Antibody Fv variants against a BamA POTRA domain

A phenylalanine near the end of a helix, with an arginine one turn before it, marked the site examined on the target, a POTRA domain of outer membrane protein assembly factor BamA from Haemophilus influenzae. The site spanned two helices and their adjoining loops.

Target sequence: FVAKDIRVDGVQGDLEQQIRASLPVRAGQRVTDNDVANIVRSLFVSGRFDDVKAHQEGDVLVVSVVAK

Starting Fv: VH: QVQLQQSGPRLVRPSQTLSLTCAISGDSISNKRVAWSWIRQSPSRGLEWLGRTIMMDGWGNEYAVSVKSRITVNPDTSRNQFTLQLNSVTPEDTALYYCARKNIRGDLEYFDYWGQGTLVTVSS VL: QSALTQPASVSGSPGQSITISCTGTSSDGIVWDNITWYQQHPDKAPKVLLYYFNKRPSGVSSRFSGSKSGNTASLTISGLQAEDQADYHCSSITIKGAQVFGGGTKLTVL

This is the structural model for those sequences.
């Protein structure tokens, strides 16, 4: 799908911006199911988060994290 | 005992593809608790992580920005091994190449097993 | 151009303590809790000394200790011995799951 916006839930401020900058996709770009899976894998492997989820809400890519 | 055995050519010409193989014994390439990585070392750059593959609801890769346009890391479940392919090499790719395993969950999150190293020279 | 900067070399005498720094920037997204230190003797692969910045794996001497503050991590070696002469590398992971290494530090024991 084409993600009109990207939302990061569960953190704010600098960490939110670091996550946003780390993503392989940006708002307005096509997002595949494999892109979503790789976002989850890479953020989880970082060891910074207890939980990482990503899903589509309408035209929005939602990345949800629980900080350690 | 986990062992990582490397193989591949030691001399590669500029513009060619560098291909190395890392064979795994004592563990499975499909182990969901580890990442399988390639790391190289040179006097000028020190240790440099190149990329990894993991099995987490399917195979996923991550690569260093410096090589992302030229690198592929491929798991091979039938042979219990993984490969490095680095395209369009230059003399700056001359290095000692290691494969390594890193735990990605639980305690002991570090590179615990390394291959023997393969010194690859890129030269005319 | 490593995201983690180490001094190129340090030296010390037997019995002394030395410290090796590992410094990055906030823009690199370094996960500082995951700082790992490796020791490398000539012609050998690196071997872990510390992980999670200050934890020692089983079999690593208590002479090796670690700390972190801000954008800097430090490895301290107390009671320096001749066998400590080696290269030392810091490493960590970024927020996007990419691994980084420092440039390495050569320790000379005089």
């Amino acid at each position: 799908f084409v993600a009109k916006d990207i939302r990061v839930d569960g953190v704010q401020g600098d960490l939110e911006q670091q996550i946003r900058a780390s993503l392989p996709v940006r708002a307005g770009q096509r997002v595949t199911d494999n892109d979503v899976a790789n976002i989850v894998r890479s953020l989880f492997v970082s060891g910074r988060f207890d939980d990482v989820k990503a899903h589509q809400e309408g035209d929005v890519l939602v990345v949800s994290v629980v900080a350690k | 005992q986990v062992q990582l055995q490397q193989s591949g050519p030691r001399l590669v010409r500029p513009s060619q593809t560098l291909s190395l193989t890392c064979a795994i014994s004592g563990d499975s390439i499909s182990n969901k608790r580890v990442a399988w990585s390639w790391i190289r070392q040179s006097p000028s750059r020190g240790l440099e992580w190149l990329g990894r593959t993991i099995m987490m609801d399917g195979w996923g890769n991550e690569y260093a920005v410096s090589v992302k346009s030229r690198i592929t890391v491929n798991p091979d479940t039938s042979r219990n091994q993984f490969t490095l392919q680095l395209n369009s090499v230059t003399p700056e790719d001359t290095a000692l190449y290691y494969c390594a395993r890193k735990n990605i969950r639980g305690d002991l999150e570090y590179f615990d097993y390394w291959g023997q190293g393969t010194l690859v020279t890129v030269s005319s | 151009q490593s995201a983690l900067t180490q001094p190129a070399s340090v030296s010390g005498s037997p019995g002394q303590s030395i410290t090796i720094s590992c410094t990055g920037t906030s823009s690199d997204g370094i996960v500082w809790d995951n700082i790992t230190w490796y020791q490398q003797h000539p012609d050998k692969a690196p071997k872990v000394l510390l992980y999670y910045f200050n934890k020692r794996p089983s079999g690593v001497s208590s002479r090796f200790s670690g700390s972190k503050s801000g954008n800097t991590a430090s490895l301290t070696i107390s009671g320096l011995q001749a066998e400590d002469q080696a290269d030392y590398h810091c490493s960590s992971i970024t927020i996007k799951g990419a691994q980084v290494f420092g440039g390495g530090t050569k320790l000379t024991v005089l």

All structures and outcomes came from computational prediction, and none was confirmed by experiment. Binder residues carry H: or L: for the heavy or light chain, while target residues have no prefix. Numbering is sequential along each chain and follows no antibody scheme. Each candidate was built on and compared with the baseline, the best design up to that point.

The first candidate was H:I54Y/L:I95S. In CDR-H2, H:Ile54 had rested against Arg41, and in CDR-L3, L:Ile95 had sat among Leu15, Gln18, Arg48 and Phe49. The pair was predicted to bind far worse, and no reliable pose emerged. Serine probably left a largely nonpolar pocket underfilled, though the bulky tyrosine may also have contributed.

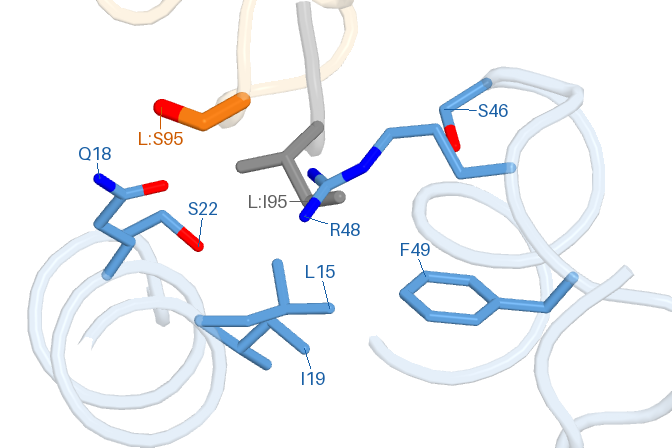
L:I95S with Leu15, Gln18, Arg48 and Phe49, showing the old side chain in gray, the new one in orange and target residues in blue. Throughout, dashed lines are the polar contacts of just the one model drawn; the text counts only contacts that most of the models share.

H:R52D/L:G29S replaced an arginine hydrogen-bonded to Ser42 and a CDR-L1 glycine that grazed Gln18. The predicted loss was large. The Fv could not be placed with confidence. A short, acidic aspartate may have failed to reach Ser42, but the two substitutions were not separated.

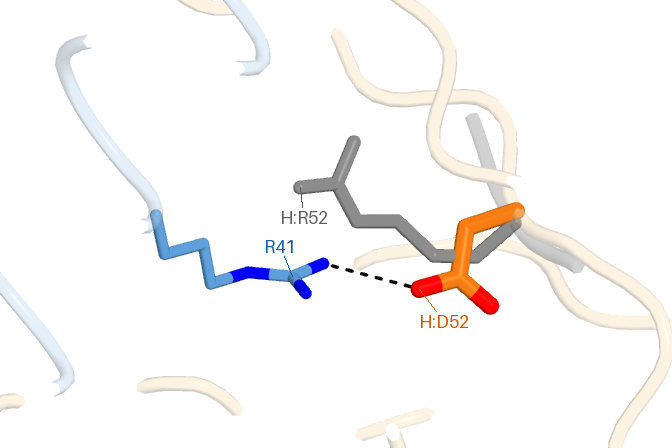
H:R52D with Arg41, the baseline laid onto the candidate's pose.

L:I93L/L:I95L exchanged two CDR-L3 isoleucines for their isomer. L:Ile93 had lain against Val45 and Ser46, and L:Ile95 in the Phe49 pocket. The candidate was computed to be probably unfavorable and was not kept. It docked differently, with L:Leu93 on Gly13, Asp14 and Gln17, and L:Leu95 on Arg20, suggesting that side-chain branching helped to position this loop.

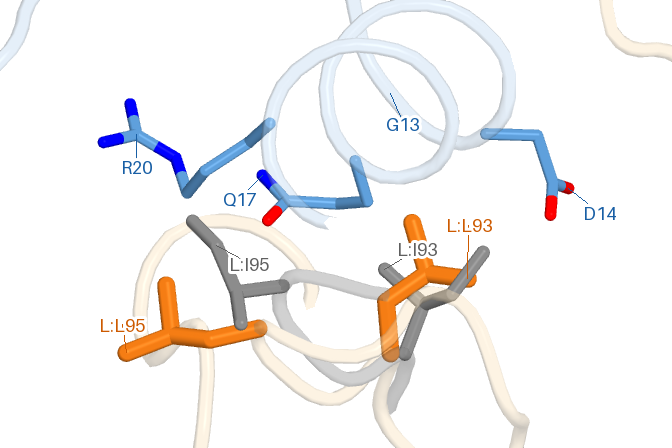
L:I93L/L:I95L with Gly13, Asp14, Gln17 and Arg20, the baseline overlaid.

In L:G29Q/L:I93M, the glycine near Gln18 became glutamine and the isoleucine on Val45 and Ser46 became methionine. This was expected to be a weaker binder. Its pose was uncertain, so contacts could not show which substitution was responsible.

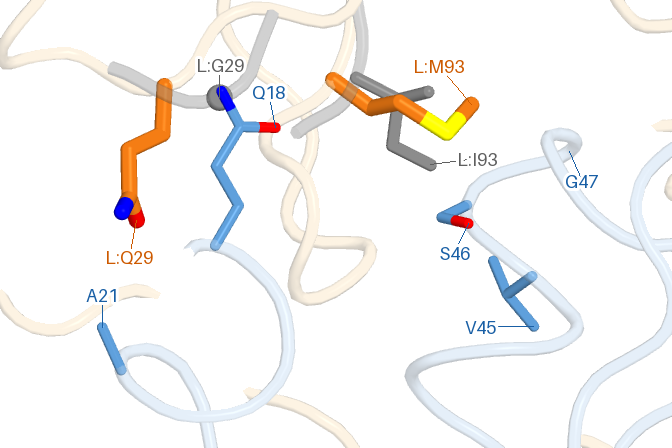
L:G29Q/L:I93M with Gln18, Ala21, Val45, Ser46 and Gly47.

L:V31N put an amide in place of the CDR-L1 valine that leaned on Arg48. The modelled interface deteriorated sharply, leaving no dependable pose. The starting design may have relied on that nonpolar contact, with too little grip elsewhere to tolerate a polar replacement.

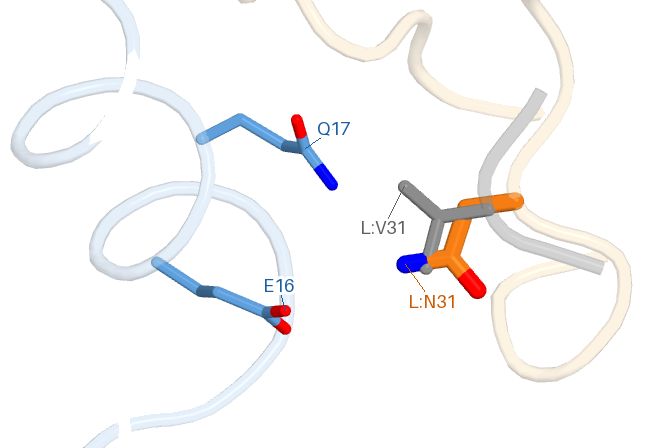
L:V31N with Glu16 and Gln17, the baseline overlaid.

L:I95L alone changed the isoleucine touching Leu15, Gln18, Arg48 and Phe49. It was predicted to bind better and became the baseline. Leucine kept the last three contacts, and the backbone of neighboring L:Lys96 gained a hydrogen bond to Ser42, perhaps through a small settling of the loop. The earlier double-leucine result therefore seemed to stem from L:I93L or from the combination.

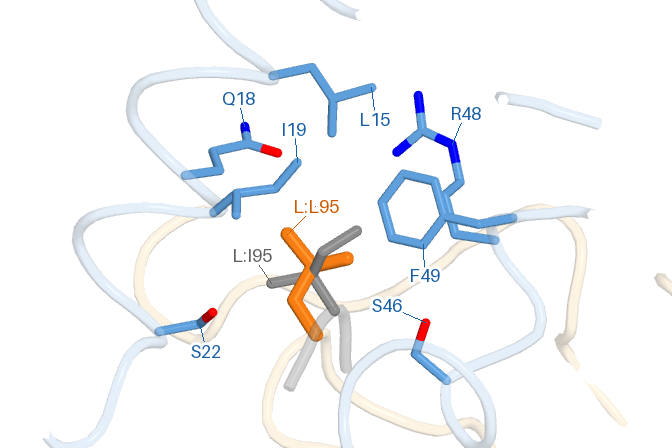
L:I95L with Leu15, Gln18, Ile19, Arg48 and Phe49.

H:I54E/H:G58W altered two CDR-H2 residues at Arg41, which the isoleucine had touched and the glycine had hydrogen-bonded through its backbone. The result was a large predicted loss with no trustworthy pose. Although glutamate can pair with arginine, lost packing or the bulk of tryptophan may have disturbed the turn that held Arg41.

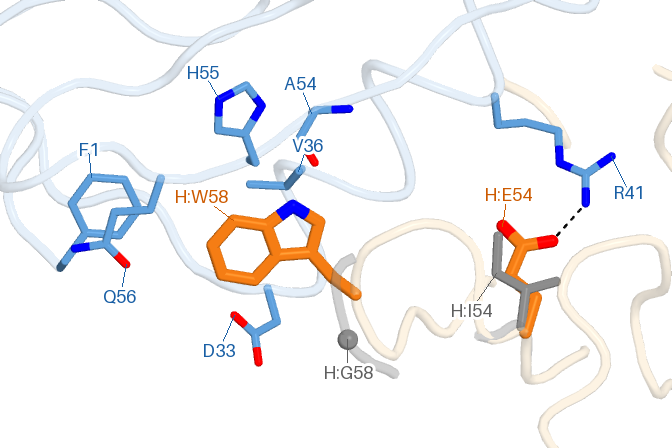
H:I54E/H:G58W with Asp33, Val36, Arg41 and His55, the baseline overlaid.

H:I104F/L:K96H replaced a CDR-H3 isoleucine on Val45 and the lysine that touched Ser22 and bonded to Ser42. Predicted binding was essentially unchanged, and the baseline stayed. Phenylalanine reached both Phe44 and Val45, histidine reproduced the lysine's contacts, and framework residue H:Glu62 lost its hydrogen bond to Ser42. The gain and loss may have cancelled.

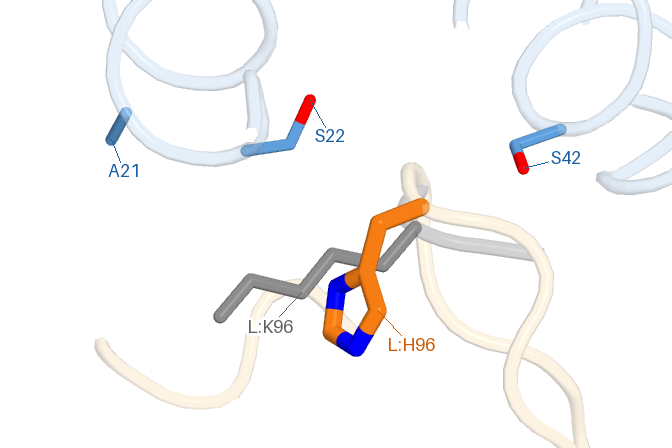
L:K96H with Ala21, Ser22 and Ser42.

H:I104L/L:L95N changed the same isoleucine on Val45, along with the leucine against Gln18, Arg48 and Phe49. It was computed to be strongly unfavorable, and its placement was unresolved. Asparagine resembles leucine in shape, but its amide is costly to bury, which made it the likelier cause.

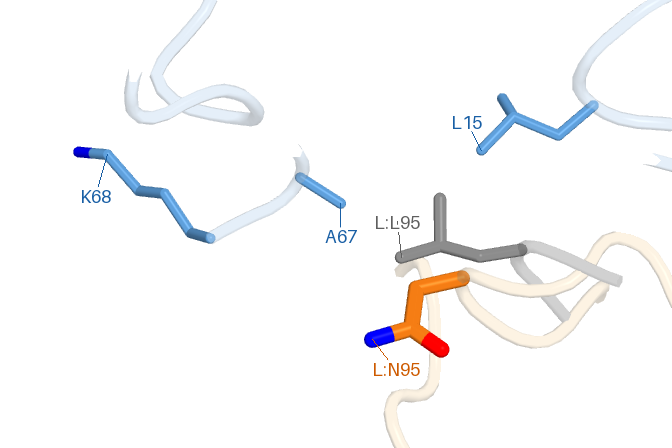
L:L95N with Leu15, Ala67 and Lys68, the baseline overlaid.

L:L95T changed only the leucine in the Phe49 pocket. This candidate was expected to be a much weaker binder and gave no credible pose. Threonine branches like isoleucine but is smaller and carries a hydroxyl, so the pocket appeared to need more hydrocarbon bulk.

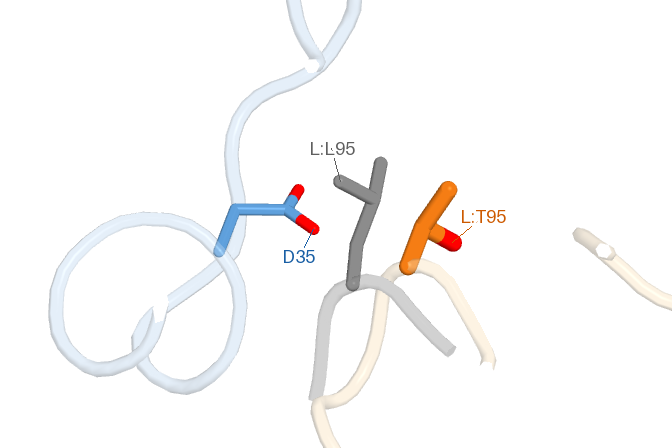
L:L95T with Asp35, the baseline overlaid.

H:R105L replaced the CDR-H3 arginine lying against Phe44. Predicted binding became far worse, with no well-defined pose. Leucine might seem a natural partner for an aromatic ring, but the arginine's reach or charge apparently mattered in this baseline.

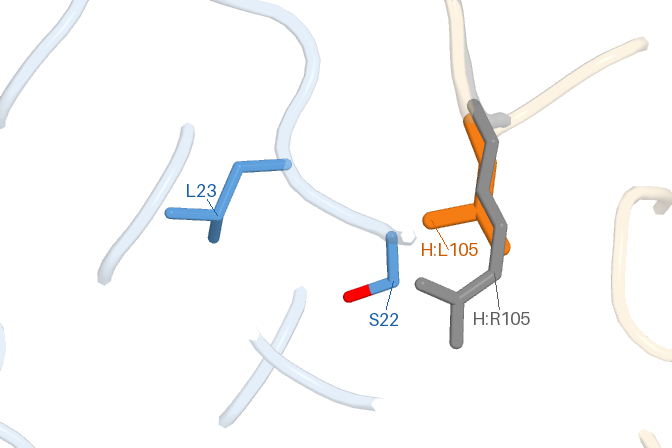
H:R105L with Ser22 and Leu23, the baseline overlaid.

H:R52L/H:M56E fell within CDR-H2. H:Arg52 by then only brushed Arg41, Ser42 and Val45, whereas H:Met56 lay across Arg41 and Phe44 and bonded to Arg41 through its backbone. The modelled interface deteriorated severely, and the docking was uncertain. Burying a carboxylate against Phe44 was a plausible cause, although both candidates lacking H:Arg52 had now fared badly.

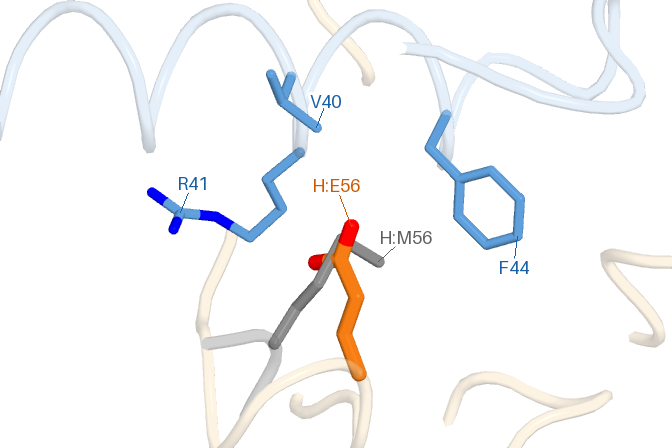
H:M56E with Val40, Arg41 and Phe44.

H:W59Y shrank a CDR-H2 tryptophan that had only marginal contact with Arg41. It brought a predicted loss. Tyrosine packed against Arg41 and Val45, and H:Arg105 gained hydrogen bonds to the backbones of Phe44 and Phe49. However, H:Ile54 moved from Arg41 to Val45, and H:Met56 lost both its packing and its backbone bond with Arg41. The original hold on Arg41 seemed worth more than the added contacts.

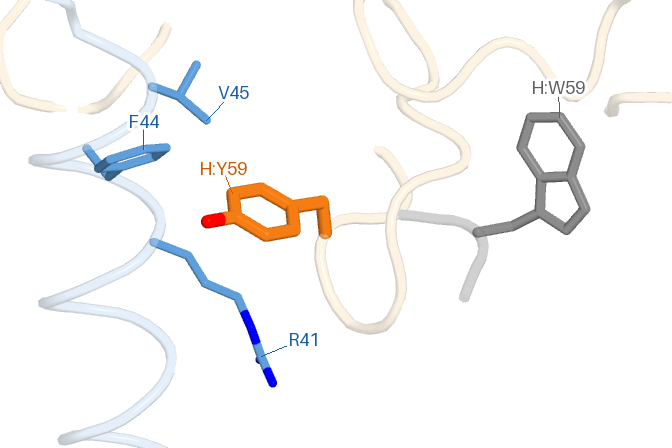
H:W59Y with Arg41, Phe44 and Val45, the baseline overlaid.

L:V31N/L:K96M changed the valine on Arg48 and the lysine at Ser22 and Ser42. It was expected to be a stronger binder, and both substitutions entered the baseline. L:Asn31 stayed on Arg48, while L:Met96 nestled among Ser22, Leu23, Ser42 and Leu43. Hydrogen bonds to Ser42 from H:Glu62 and the L:96 backbone disappeared, as did one from L:Asn34 to the Ser46 backbone. An uncharged, flexible side chain reaching two target leucines probably outweighed those losses.

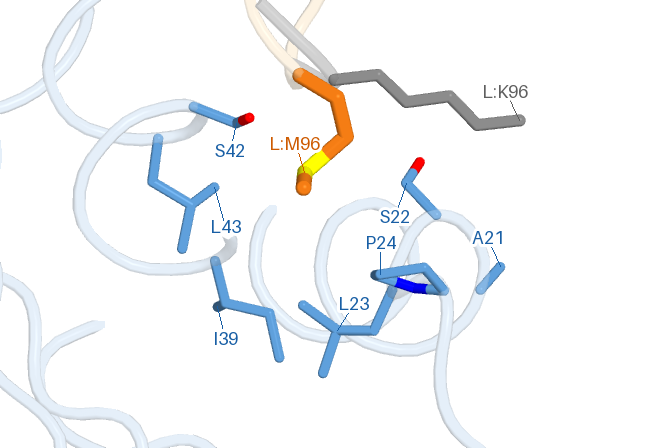
L:K96M with Ser22, Leu23, Ser42 and Leu43.

L:M96K restored lysine in place of the methionine touching Ser22, Leu23, Ser42 and Leu43, leaving L:Asn31 as it was. The reversion was computed to be highly unfavorable and yielded no reliable pose. This isolated the methionine's contribution: L:Asn31 had fared badly in both designs with L:Lys96, and seemed tolerable only with the added nonpolar anchor.

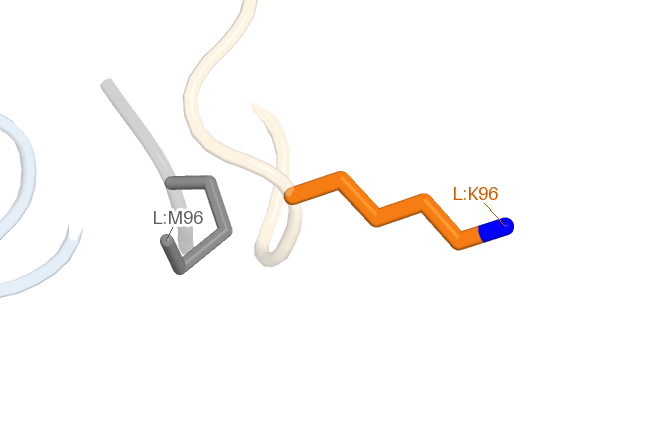
L:M96K, with the baseline laid onto the candidate's pose.

H:K102L/L:L95I replaced a CDR-H3 lysine that had no persistent target contact and the leucine then touching Leu15, Gln18, Ile19, Arg48 and Phe49. It was predicted to bind about equally well and was not carried forward. H:Leu102 skimmed Val45, and L:Ile95 kept Ile19, Arg48 and Phe49. A new hydrogen bond between the backbones of L:Gly97 and Ser42 may have offset two losses, the bond from L:Tyr52 to Lys68 and the contact of L:Ile93 with Val45.

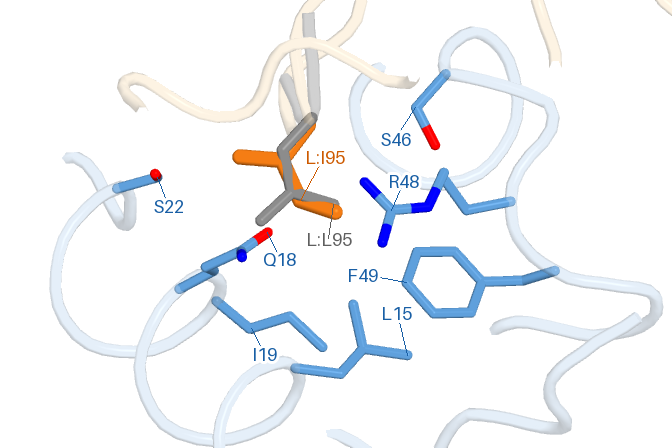
L:L95I with Leu15, Gln18, Ile19, Arg48 and Phe49.

H:E109R/L:L95I paired the same pocket substitution with a charge reversal at a CDR-H3 glutamate that had formed a salt bridge with Lys68. The modelled interface improved, and this became the baseline. H:Arg109 packed against Gly47 despite lying near the like charge of Lys68, and L:Ile95 again touched Ile19, Arg48 and Phe49. H:Arg52 settled on Val45, H:Glu62 regained Ser42, and the L:Gly29 backbone bonded to Arg48, while L:Tyr52 lost Lys68. These scattered gains may have repaid the electrostatic cost.

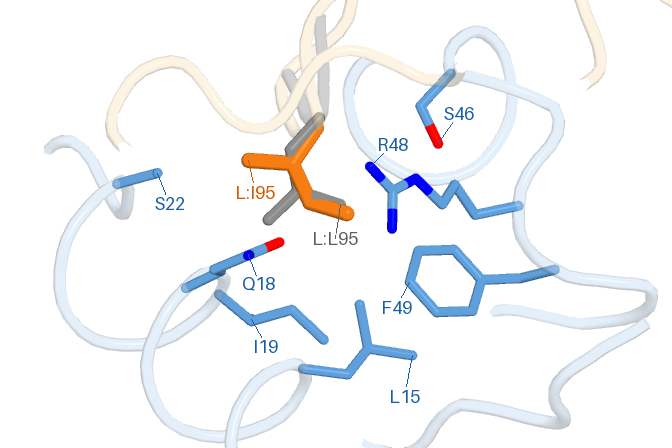
L:L95I with Ile19, Ser22, Ser46, Arg48 and Phe49.

H:K102L then came alone, again replacing a lysine without a steady target partner. It gave a slight predicted gain and was kept. The leucine only grazed Val45, so its effect was probably indirect, through rearrangement of CDR-H3. H:Asp107 formed a salt bridge with Lys68, and H:Arg109, no longer close to that lysine, bonded to the Phe44 backbone. H:Ile104 shifted from Val45 to Phe44, which H:Arg105 released.

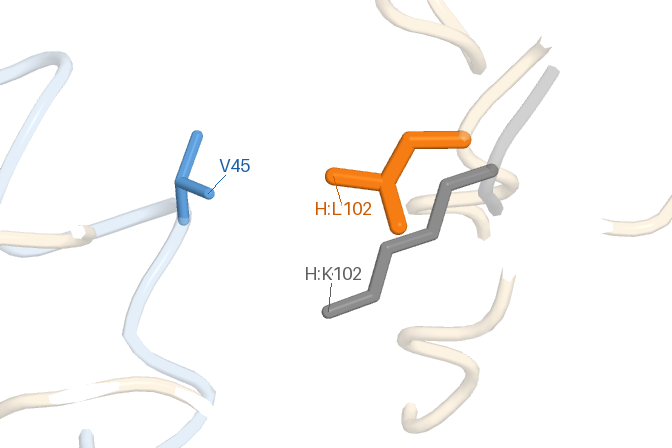
H:K102L with Val45.

L:G29Q added a side chain to the glycine whose backbone bonded to Arg48. It was computed to be neutral, and the baseline stayed. Glutamine kept that bond and added one to Ser22, and L:Asn34 regained the Ser46 backbone. Such bonds may do little more than replace bonds to water. The tolerance of glutamine pointed to L:I93M as the cause of the earlier paired loss, although the background had changed.

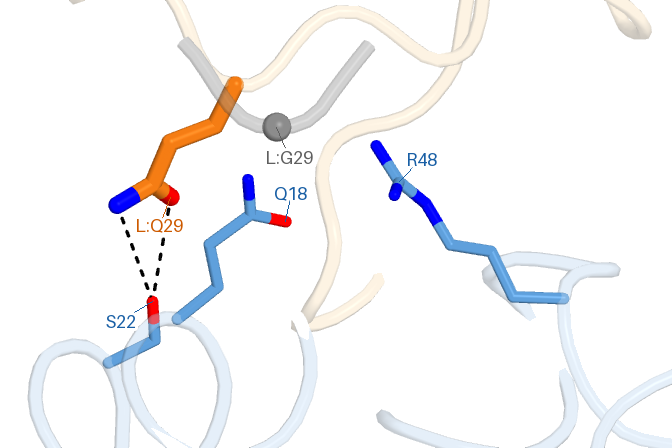
L:G29Q with Gln18, Ser22 and Arg48.

The best design overall carried H:K102L/H:E109R/L:V31N/L:K96M, with L:95 back at its original isoleucine. It was predicted to bind far better than the start, and its interface was modelled with confidence. It ranked above the H:K102L/L:L95I candidate while differing from it only by H:E109R, which supported a contribution from that arginine.

Final Fv: VH: QVQLQQSGPRLVRPSQTLSLTCAISGDSISNKRVAWSWIRQSPSRGLEWLGRTIMMDGWGNEYAVSVKSRITVNPDTSRNQFTLQLNSVTPEDTALYYCARLNIRGDLRYFDYWGQGTLVTVSS VL: QSALTQPASVSGSPGQSITISCTGTSSDGINWDNITWYQQHPDKAPKVLLYYFNKRPSGVSSRFSGSKSGNTASLTISGLQAEDQADYHCSSITIMGAQVFGGGTKLTVL

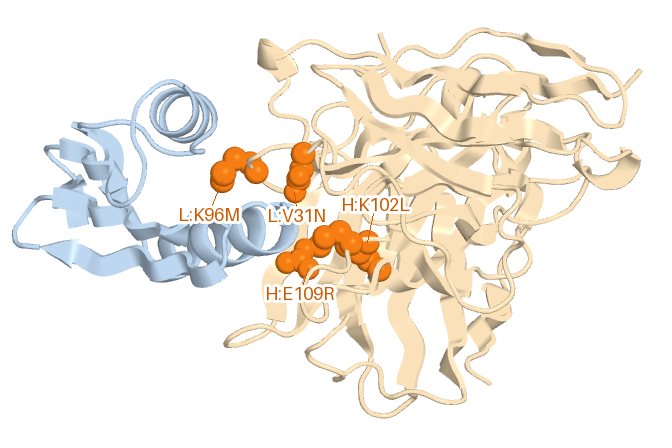
The whole final complex, with the target in pale blue, the binder in pale orange and side chains that differ from the start as orange spheres.

Against this target, the predictions favored three nonpolar side chains in CDR-L3: isoleucine at L:93 over Val45 and Ser46, isoleucine or leucine at L:95 in the pocket of Leu15, Ile19, Arg48 and Phe49, and methionine at L:96 reaching Leu23 and Leu43. In CDR-H2 they favored a turn that held Arg41 through the backbones of H:Met56, H:Asp57 and H:Gly58, with the methionine also covering Phe44. In CDR-H3 they favored a hydrophobic residue at H:104, arginine at H:109 bonding to the backbones of Phe44 and Val45 at the helix end, and, slightly, leucine at H:102, with H:Asp107 pairing with Lys68.

The predictions disfavored small or polar residues at L:95, lysine at L:96 alongside L:Asn31, and, where tested, leucine at H:105 and tyrosine at H:59. Every candidate that added an acidic residue to CDR-H2 was predicted to bind far worse despite the nearby Arg41, though each also carried a second substitution. Extra hydrogen bonds did not reliably bring a predicted gain, and the clearest preference was for well-fitted nonpolar side chains between the target's two helices.